# Reviewing a helical minibinder against a Tetranychus urticae cystatin

The binder covers a surface rich in aromatic side chains on a cystatin domain-containing protein from the spider mite Tetranychus urticae. The site runs from the end of a helix across neighboring strands and loops, and a 72-residue minibinder lies against it with two helices. Structures and outcomes alike are computed, so each effect on binding is presumably a fair guess, but none has been measured.

Target sequence: MKFLMIAVCLFGAAWSAVPFEPIEGAWSSNSVDDPLVAELAAKGLDYENRYGNSFYYKKLITIKEARIQAAKPYGVNHEVKLLIGQTDCAKWNVNATSCEVSPNAIPELCTYVTWVSPDLHWRELTQASCESAE

Starting binder: QNEENKRRIKIIKQEMQILQEMEEILDEMFDELKESGEGNEELFKIFQVLEAKIHKKMVQLRKEYQEYAANQ

Predicted structure:
């Protein structure tokens, strides 16, 4: 019961009126054409190019889906699902952003969740995962 | 308690702003190196490690923020 004991130690504020963990809201659909979704897609792609295991630059093919969820206690979680394609250019190549997606690349479907503060100034990517798209 | 939580939240937001500025500086430095033709795999990995350390701290600050905000 280590988790429950930790929750009890921190309980003074969190437990009295709520479950022992915050419950986030349901996901609902958002428009892929929303300007914020475009910004968060760019953030997810930037994360992939910075922290992904590939040495090759990757580019957005299209935004497949956007969802939004109220986050506790503040802000909103934004999910974007991106179809991403790998180029043949190394990430440190000065011309990498002008490289095209390789014709032989198998696209990846990448899901990025970004927490956004109520004042919109704090945007933190909190989840990132990719899978091969067929 | 409410006032102490507001003070801590203010401090956390200030720390986050500093980390964001550091991340922007690293981005600009790496872009300049790429434009000068000095970008390479080793340099990319060094910047990747530095930015990963900043990102780790940002995640920690968000978790602290949520703990204090849950007590309001």
């Amino acid at each position: 019961m280590k988790f429950l004991m930790i929750a009890v130690c921190l309980f003074g504020a969190a437990w009295s009126a709520v479950p022992f963990e915050p419950i986030e809201g349901a996901w609902s659909s958002n428009s892929v054409d929303d300007p914020l979704v475009a910004e968060l897609a760019a953030k997810g792609l930037d994360y992939e190019n910075r922290y992904g295991n590939s040495f090759y630059y990757k580019k957005l093919i299209t935004i497949k889906e956007a969802r939004i969820q109220a986050a506790k206690p503040y802000g909103v979680n934004h999910e974007v699902k991106l179809l991403i394609g790998q180029t043949d250019c190394a990430k440190w190549n000065v011309n990498a952003t002008s490289c095209e997606v390789s014709p032989n690349a198998i696209p990846e479907l990448c899901t990025y969740v970004t927490w956004v503060s109520p004042d919109l100034h704090w945007r933190e990517l909190t989840q990132a995962s990719c899978e091969s798209a067929e | 308690q409410n006032e102490e939580n507001k003070r801590r939240i203010k401090i956390i937001k200030q720390e986050m702003q500093i980390l964001q500025e550091m991340e922007e500086i690293l981005d600009e430095m790496f872009d300049e190196l790429k434009e000068s033709g000095e970008g390479n795999e080793e340099l990319f990995k060094i910047f990747q490690v530095l930015e990963a350390k900043i990102h780790k701290k940002m995640v920690q600050l968000r978790k602290e923020y949520q703990e204090y905000a849950a007590n309001q």

In the starting model, the target's Arg50 and Tyr51 meet the middle of the binder. To one side lie the target's Phe55, Lys91 and Trp92, and to the other its Tyr74, Trp115, Trp122 and Glu124. All mutations are in the binder, and each trial is built on and compared with the best design so far, called the template.

## 1. E23K/N40W

E23K/N40W is predicted to be severely damaging, and the starting design remains the template. Binder Glu23, in the first helix, only grazes target Tyr51, while Asn40, in the connecting loop, grazes target Trp92. The variant cannot be placed reliably on the target. Reversing a charge or putting a bulky ring in the loop could disturb the binder itself, but the two effects cannot be separated.

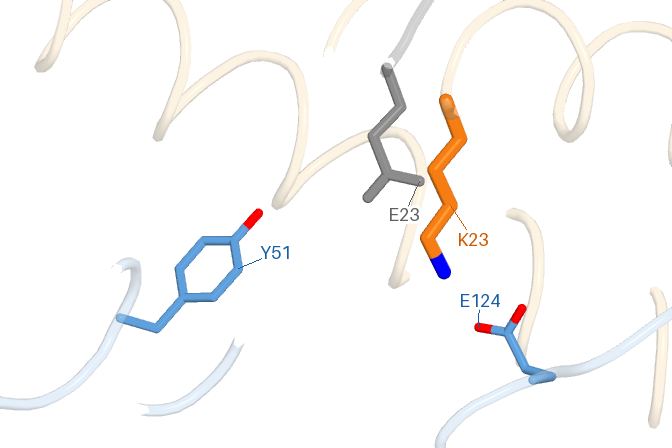
E23K near target Tyr51 and Glu124, with the old side chain in gray, the new one in orange and target residues in blue. Only one of the repeated predictions is pictured each time, with dashes for its possible hydrogen bonds; some don't hold up in repeat predictions, and the text doesn't count them.

## 2. F30E

F30E is disfavored by the calculation and is dropped. Phe30, in the first helix, rests against target Trp92, and with glutamate in its place the model finds no trustworthy arrangement of the complex. A carboxylate is costly to remove from water and is probably a poor substitute for a ring beside tryptophan.

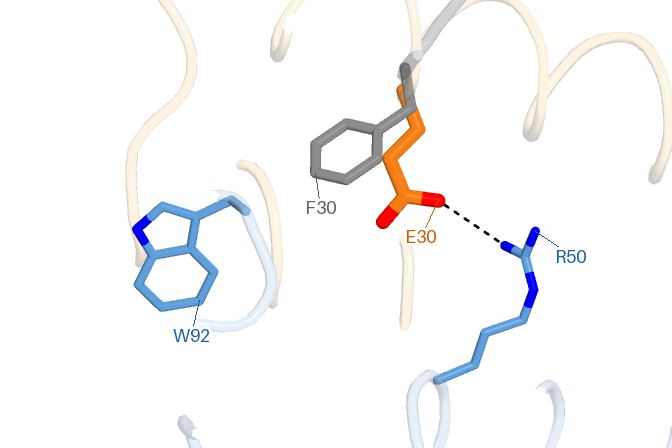
F30E with target Arg50 and Trp92.

## 3. M58K/Y65F

Predicted affinity increases with M58K/Y65F, which becomes the template. Both positions are in the second helix. Met58 hardly reaches target Trp122 and Glu124, whereas Lys58 lies against Trp122 and hydrogen bonds to the backbone of target Arg123. Phe65 keeps the tyrosine's contacts with target Tyr74 and Trp115 but exchanges Trp122 for Leu120.

The binder also shifts, with Phe30 and Lys34 leaving target Trp92 for Arg50 and Tyr57, respectively. Lysine adds a hydrogen bond donor and phenylalanine sheds a hydroxyl in hydrophobic surroundings, so either could account for the gain.

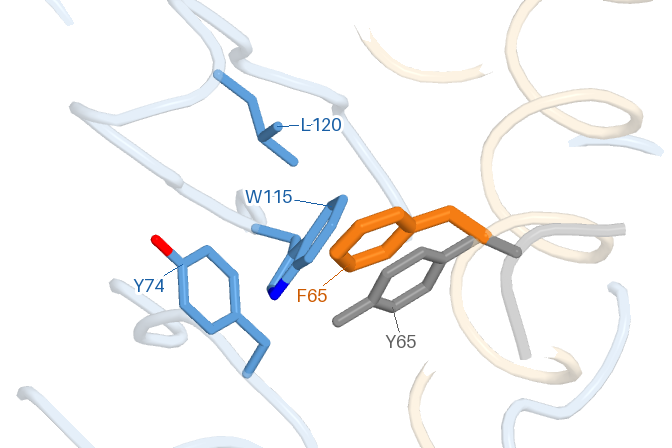
Y65F with target Tyr74, Trp115 and Leu120, the old binder laid onto the new pose.

## 4. A52F

A52F is predicted to impair binding, so the template keeps its alanine. Ala52, in the second helix, makes a backbone hydrogen bond to target Tyr51, which gives way to packing by the new ring. The binder moves again: Phe30 and Lys34 return to target Trp92 and Ile12 regains target Trp122, while Lys58 loses its packing there. In this background, the added aromatic contact apparently fails to offset the accompanying changes.

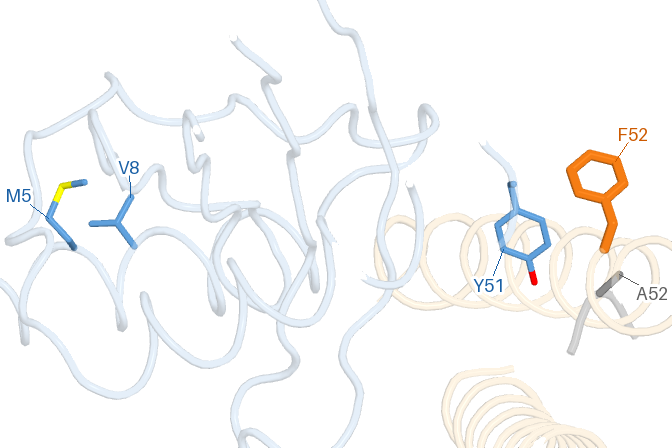
A52F with target Met5, Val8 and Tyr51.

## 5. M16K

The calculation favors M16K, and it joins M58K/Y65F in the template. Met16, in the first helix, contacts target Leu120 and Trp122, while lysine keeps only Trp122. As the pose adjusts, binder Ile12 reaches Trp122, Lys34 returns to target Trp92 and Glu41 meets target Phe55. Among the losses is the backbone hydrogen bond from Ala52 to target Tyr51.

Lysine can lay its hydrocarbon stem along a tryptophan while its charged tip stays near the ring or in water. That may explain the gain, though the new pose could also contribute.

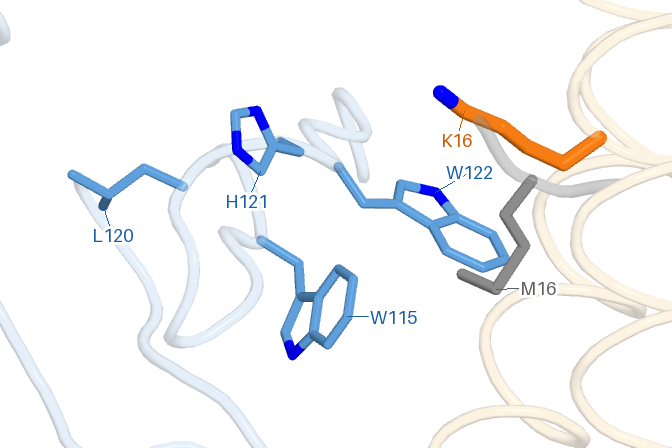
M16K with target Trp115, Leu120, His121 and Trp122.

## 6. E41F/L61V

Predicted binding is essentially unchanged by E41F/L61V, and the template stays as it is. Glu41, at the start of the second helix, contacts target Phe55 and Trp92, but phenylalanine retains only Phe55. Position 61 just brushes target Trp122 as either leucine or valine. Elsewhere, binder Arg62 gains a salt bridge to target Glu124 while Asp27 loses one to target Arg50, suggesting that gains and losses roughly cancel.

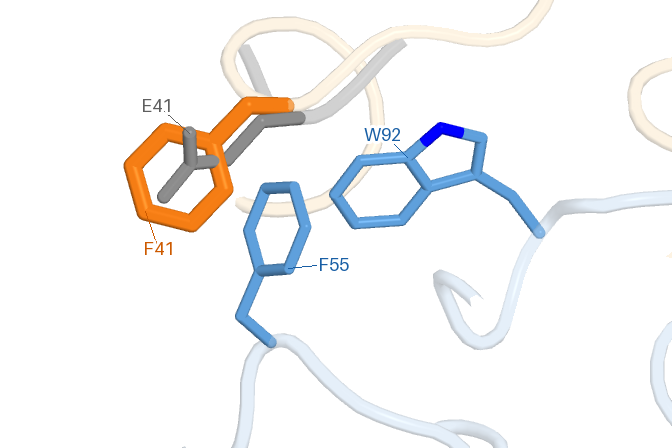
E41F with target Phe55 and Trp92, the old binder laid onto the new pose.

## 7. F30E

On the current template, F30E sharply reduces predicted affinity and is again discarded. Here Phe30 makes only a glancing contact with target Lys91. Glutamate comes marginally within reach of target Arg50 without forming a salt bridge, and binder Gln48 loses its packing on target Tyr51. Since the substitution is disfavored whether or not the ring rests on Trp92, Phe30 may also help hold the binder's helices together.

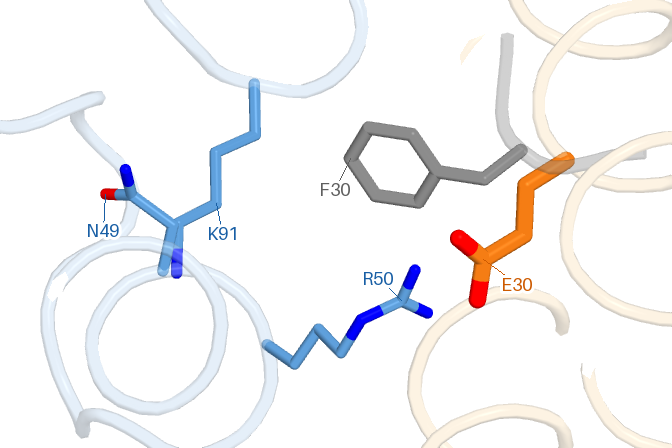
F30E with target Asn49, Arg50 and Lys91.

## 8. E51I/E67Q

Predicted binding is reduced by E51I/E67Q, and neither mutation is kept. Both lie in the second helix. Isoleucine packs against target Tyr51 as Glu51 does, and position 67 stays at the fringe near target Pro73. Binder Gln66 gains a hydrogen bond to the backbone of target Ala71, but Asp27 loses its salt bridge to target Arg50 and Glu41 leaves target Trp92. Those indirect losses may matter, although they cannot be assigned to either mutation.

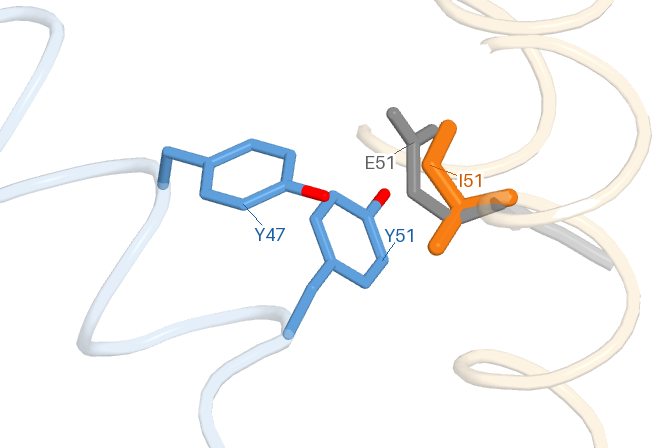
E51I with target Tyr47 and Tyr51.

## 9. K16E

K16E is strongly disfavored by the calculation, so Lys16 stays. Glutamate still lies against target Trp122, but farther along the interface binder Gln48 loses both its packing on target Tyr51 and its hydrogen bond to the backbone of Gly52.

Methionine, lysine and glutamate all reach Trp122, so contact alone does not explain their order. Charge is a plausible reason, because the electron-rich face of tryptophan suits a cation better than a carboxylate.

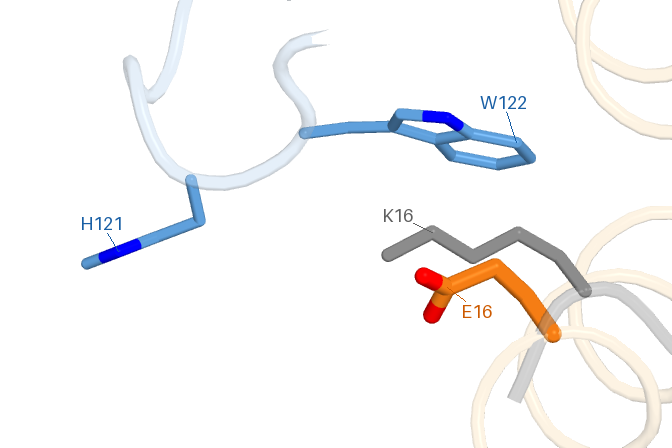
K16E with target His121 and Trp122.

## 10. L26Y/K58Y

L26Y/K58Y is predicted to impair binding greatly and is set aside. Position 26, in the first helix, has no consistent target contact with either side chain. In the current template, Lys58 packs against target Glu124 and forms a salt bridge with it, whereas tyrosine preserves only the packing. Binder Lys34 gains a hydrogen bond to target Tyr57. The missing charge pair is a likely cost, but the larger residue at 26 may share the blame.

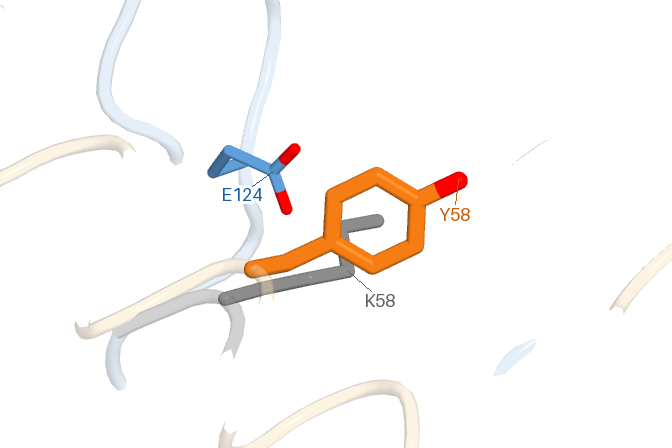
K58Y with target Glu124.

## 11. L26F/K34R

Predicted affinity decreases with L26F/K34R, leaving the template unchanged. Phe26, like leucine, makes no lasting contact with the target. Near the end of the first helix, Arg34 keeps the lysine's packing on target Trp92 and Val94, and adds contact with Lys91 and a backbone hydrogen bond to Val94. It also brings its positive charge close to target Arg50. That repulsion, the ring at 26, or both could outweigh the new contacts.

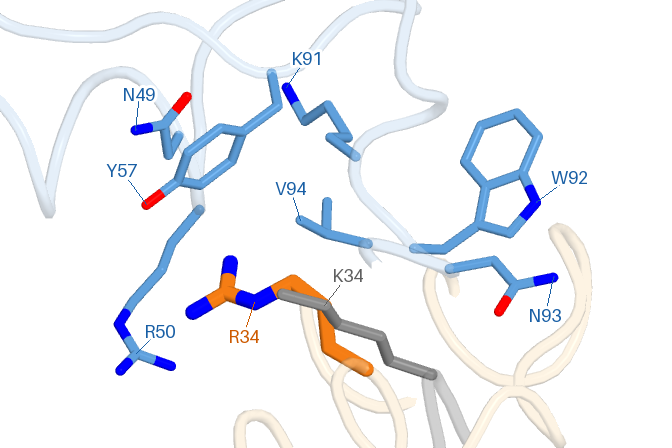
K34R with target Arg50, Lys91, Trp92 and Val94 among the surrounding residues.

## 12. L26W

L26W alone is predicted to be damaging and is not carried forward. Neither leucine nor tryptophan engages the target steadily, and the only gain is packing between binder Phe44 and target Arg50, so the contacts do not explain the decline. Every variant with an aromatic residue at 26 is disfavored, which suggests that leucine fits the binder's own packing better.

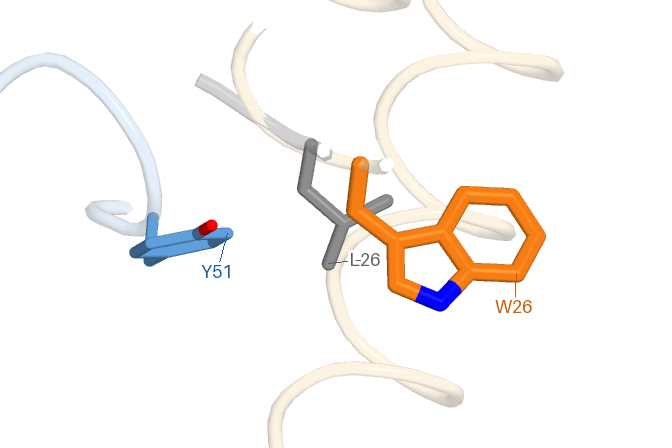
L26W near target Tyr51.

## 13. E41L/Q48L

The calculation heavily disfavors E41L/Q48L, and the template is retained. Leu41 loses the glutamate's contacts with target Phe55 and Trp92. In the second helix, Leu48 still packs on target Tyr51 but cannot reproduce the hydrogen bonds from Gln48 to the backbone of Tyr51 and Gly52.

Binder Glu51 gains a hydrogen bond to Tyr51, and Arg62 pairs with target Glu124 as Lys58 loses its packing there. Leaving target backbone groups without their polar partner is a plausible penalty, though the two mutations are not tested apart.

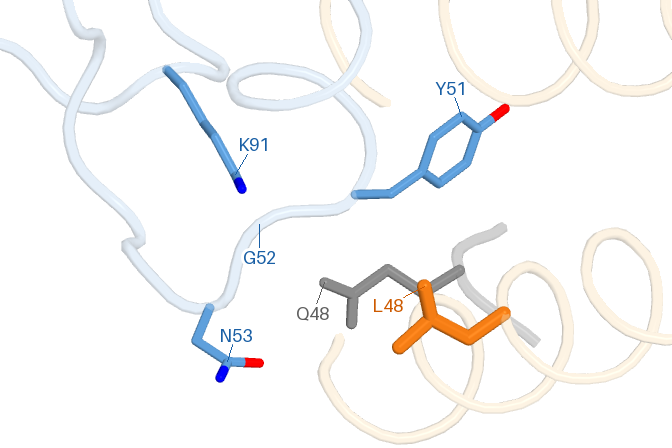
Q48L with target Tyr51, Gly52, Asn53 and Lys91.

## 14. E51S/E67S

E51S/E67S is predicted to be tolerated, with no clear advantage, so it is not adopted. Serine at 51 maintains contact with target Tyr51, while serine at 67 gives up only faint contacts with target Phe20 and Pro73. Neither glutamate appears essential in this template.

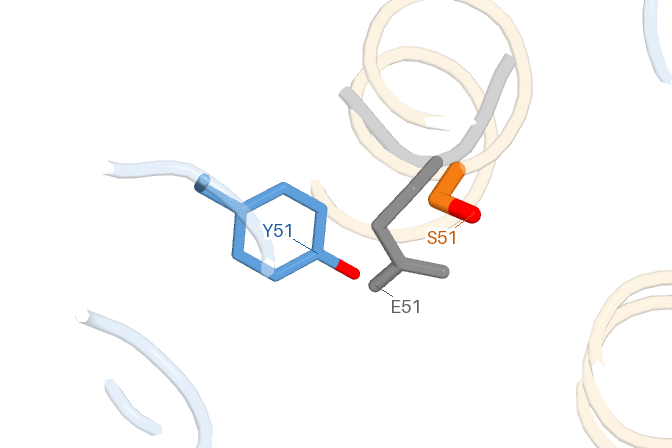
E51S with target Tyr51, the old binder laid onto the new pose.

## 15. Q48Y/F65D

Predicted binding is greatly reduced by Q48Y/F65D, which is rejected. The variant has no dependable pose, so only the original contacts can be read. Gln48 hydrogen bonds to the backbone of target Tyr51 and Gly52, and Phe65 sits against target Tyr74, Trp115 and Trp122. Tyrosine may be unable to match the glutamine's bonding geometry, and aspartate puts a short, charged side chain into an aromatic cluster. Either could be enough.

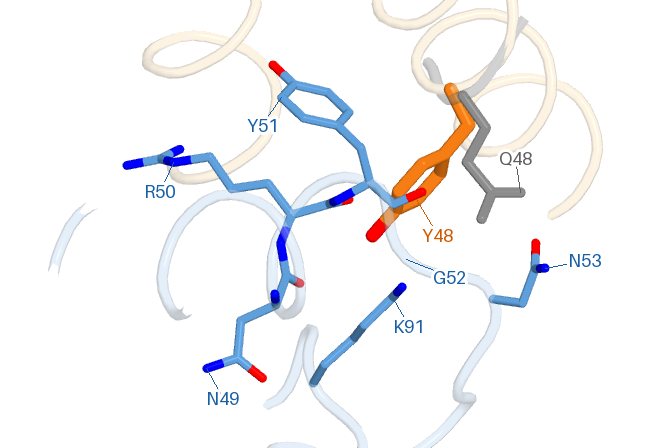
Q48Y with target Arg50, Tyr51 and Gly52 among its neighbors, the variant laid onto the template's pose.

## 16. E51Q/A52F

E51Q/A52F is predicted to improve binding and becomes the template. Gln51 keeps the packing on target Tyr51 and adds a backbone hydrogen bond to it. Phe52 also packs on Tyr51, where Ala52 has no stable contact in the preceding template. Binder Gln48 loses its hydrogen bond to the backbone of target Gly52.

A52F is disfavored in trial 4, but it is now accompanied by both Gln51 and Lys16. Its value may depend on its neighbor or on the pose, or the glutamine may supply the gain.

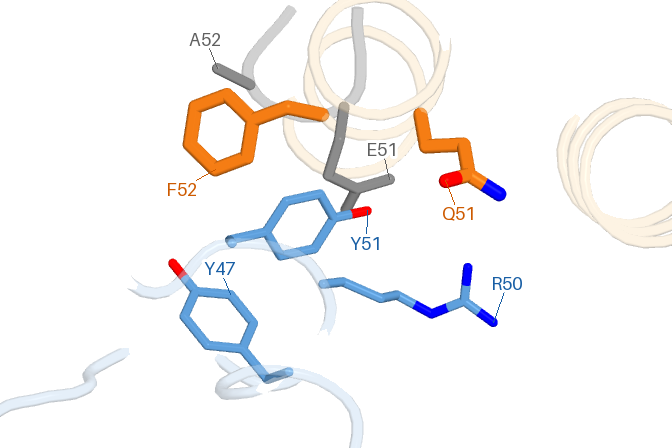
E51Q/A52F with target Tyr47, Arg50 and Tyr51.

## The best design and what the target favors

The best design overall carries M16K/E51Q/A52F/M58K/Y65F. Its predicted binding is much better than that of the starting design, and its interface is modelled with confidence.

Final binder: QNEENKRRIKIIKQEKQILQEMEEILDEMFDELKESGEGNEELFKIFQVLQFKIHKKKVQLRKEFQEYAANQ

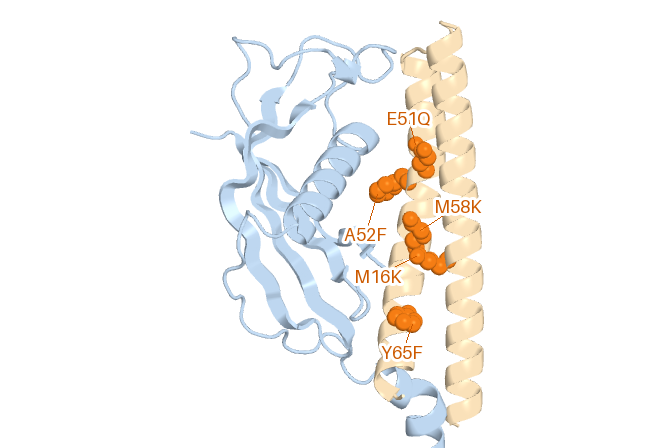
The final complex, with the target in pale blue, the binder in pale orange and side chains that differ from the start as orange spheres.

Around target Tyr74, Trp115 and Trp122, the predictions favor an aromatic ring at binder position 65 and long, positively charged side chains nearby. Lys16 lies on Trp122 and has the clearest support from single mutations, while Lys58 and Arg62 lie against target Glu124. Variants with an acid at 16 or 65 are strongly disfavored.

At target Arg50 and Tyr51, the favored design combines polar bonds with packing. Binder Asp27 pairs with Arg50, Gln48 hydrogen bonds to its backbone, and Gln51 and Phe52 rest on Tyr51, a pair best transferred together. Beside them, binder His55 packs on target Tyr47 and hydrogen bonds to the backbone of Leu125. Around target Phe55 and Trp92, binder Phe30, Lys34, Glu41, Phe44 and Lys45 supply rings and side-chain stems for packing.

The predictions argue against glutamate at binder position 30 and aromatic bulk at 26. From paired mutations, they more tentatively advise against replacing Gln48 or Lys58, or bringing extra positive charge near target Arg50. Binder positions 61 and 67 appear more permissive.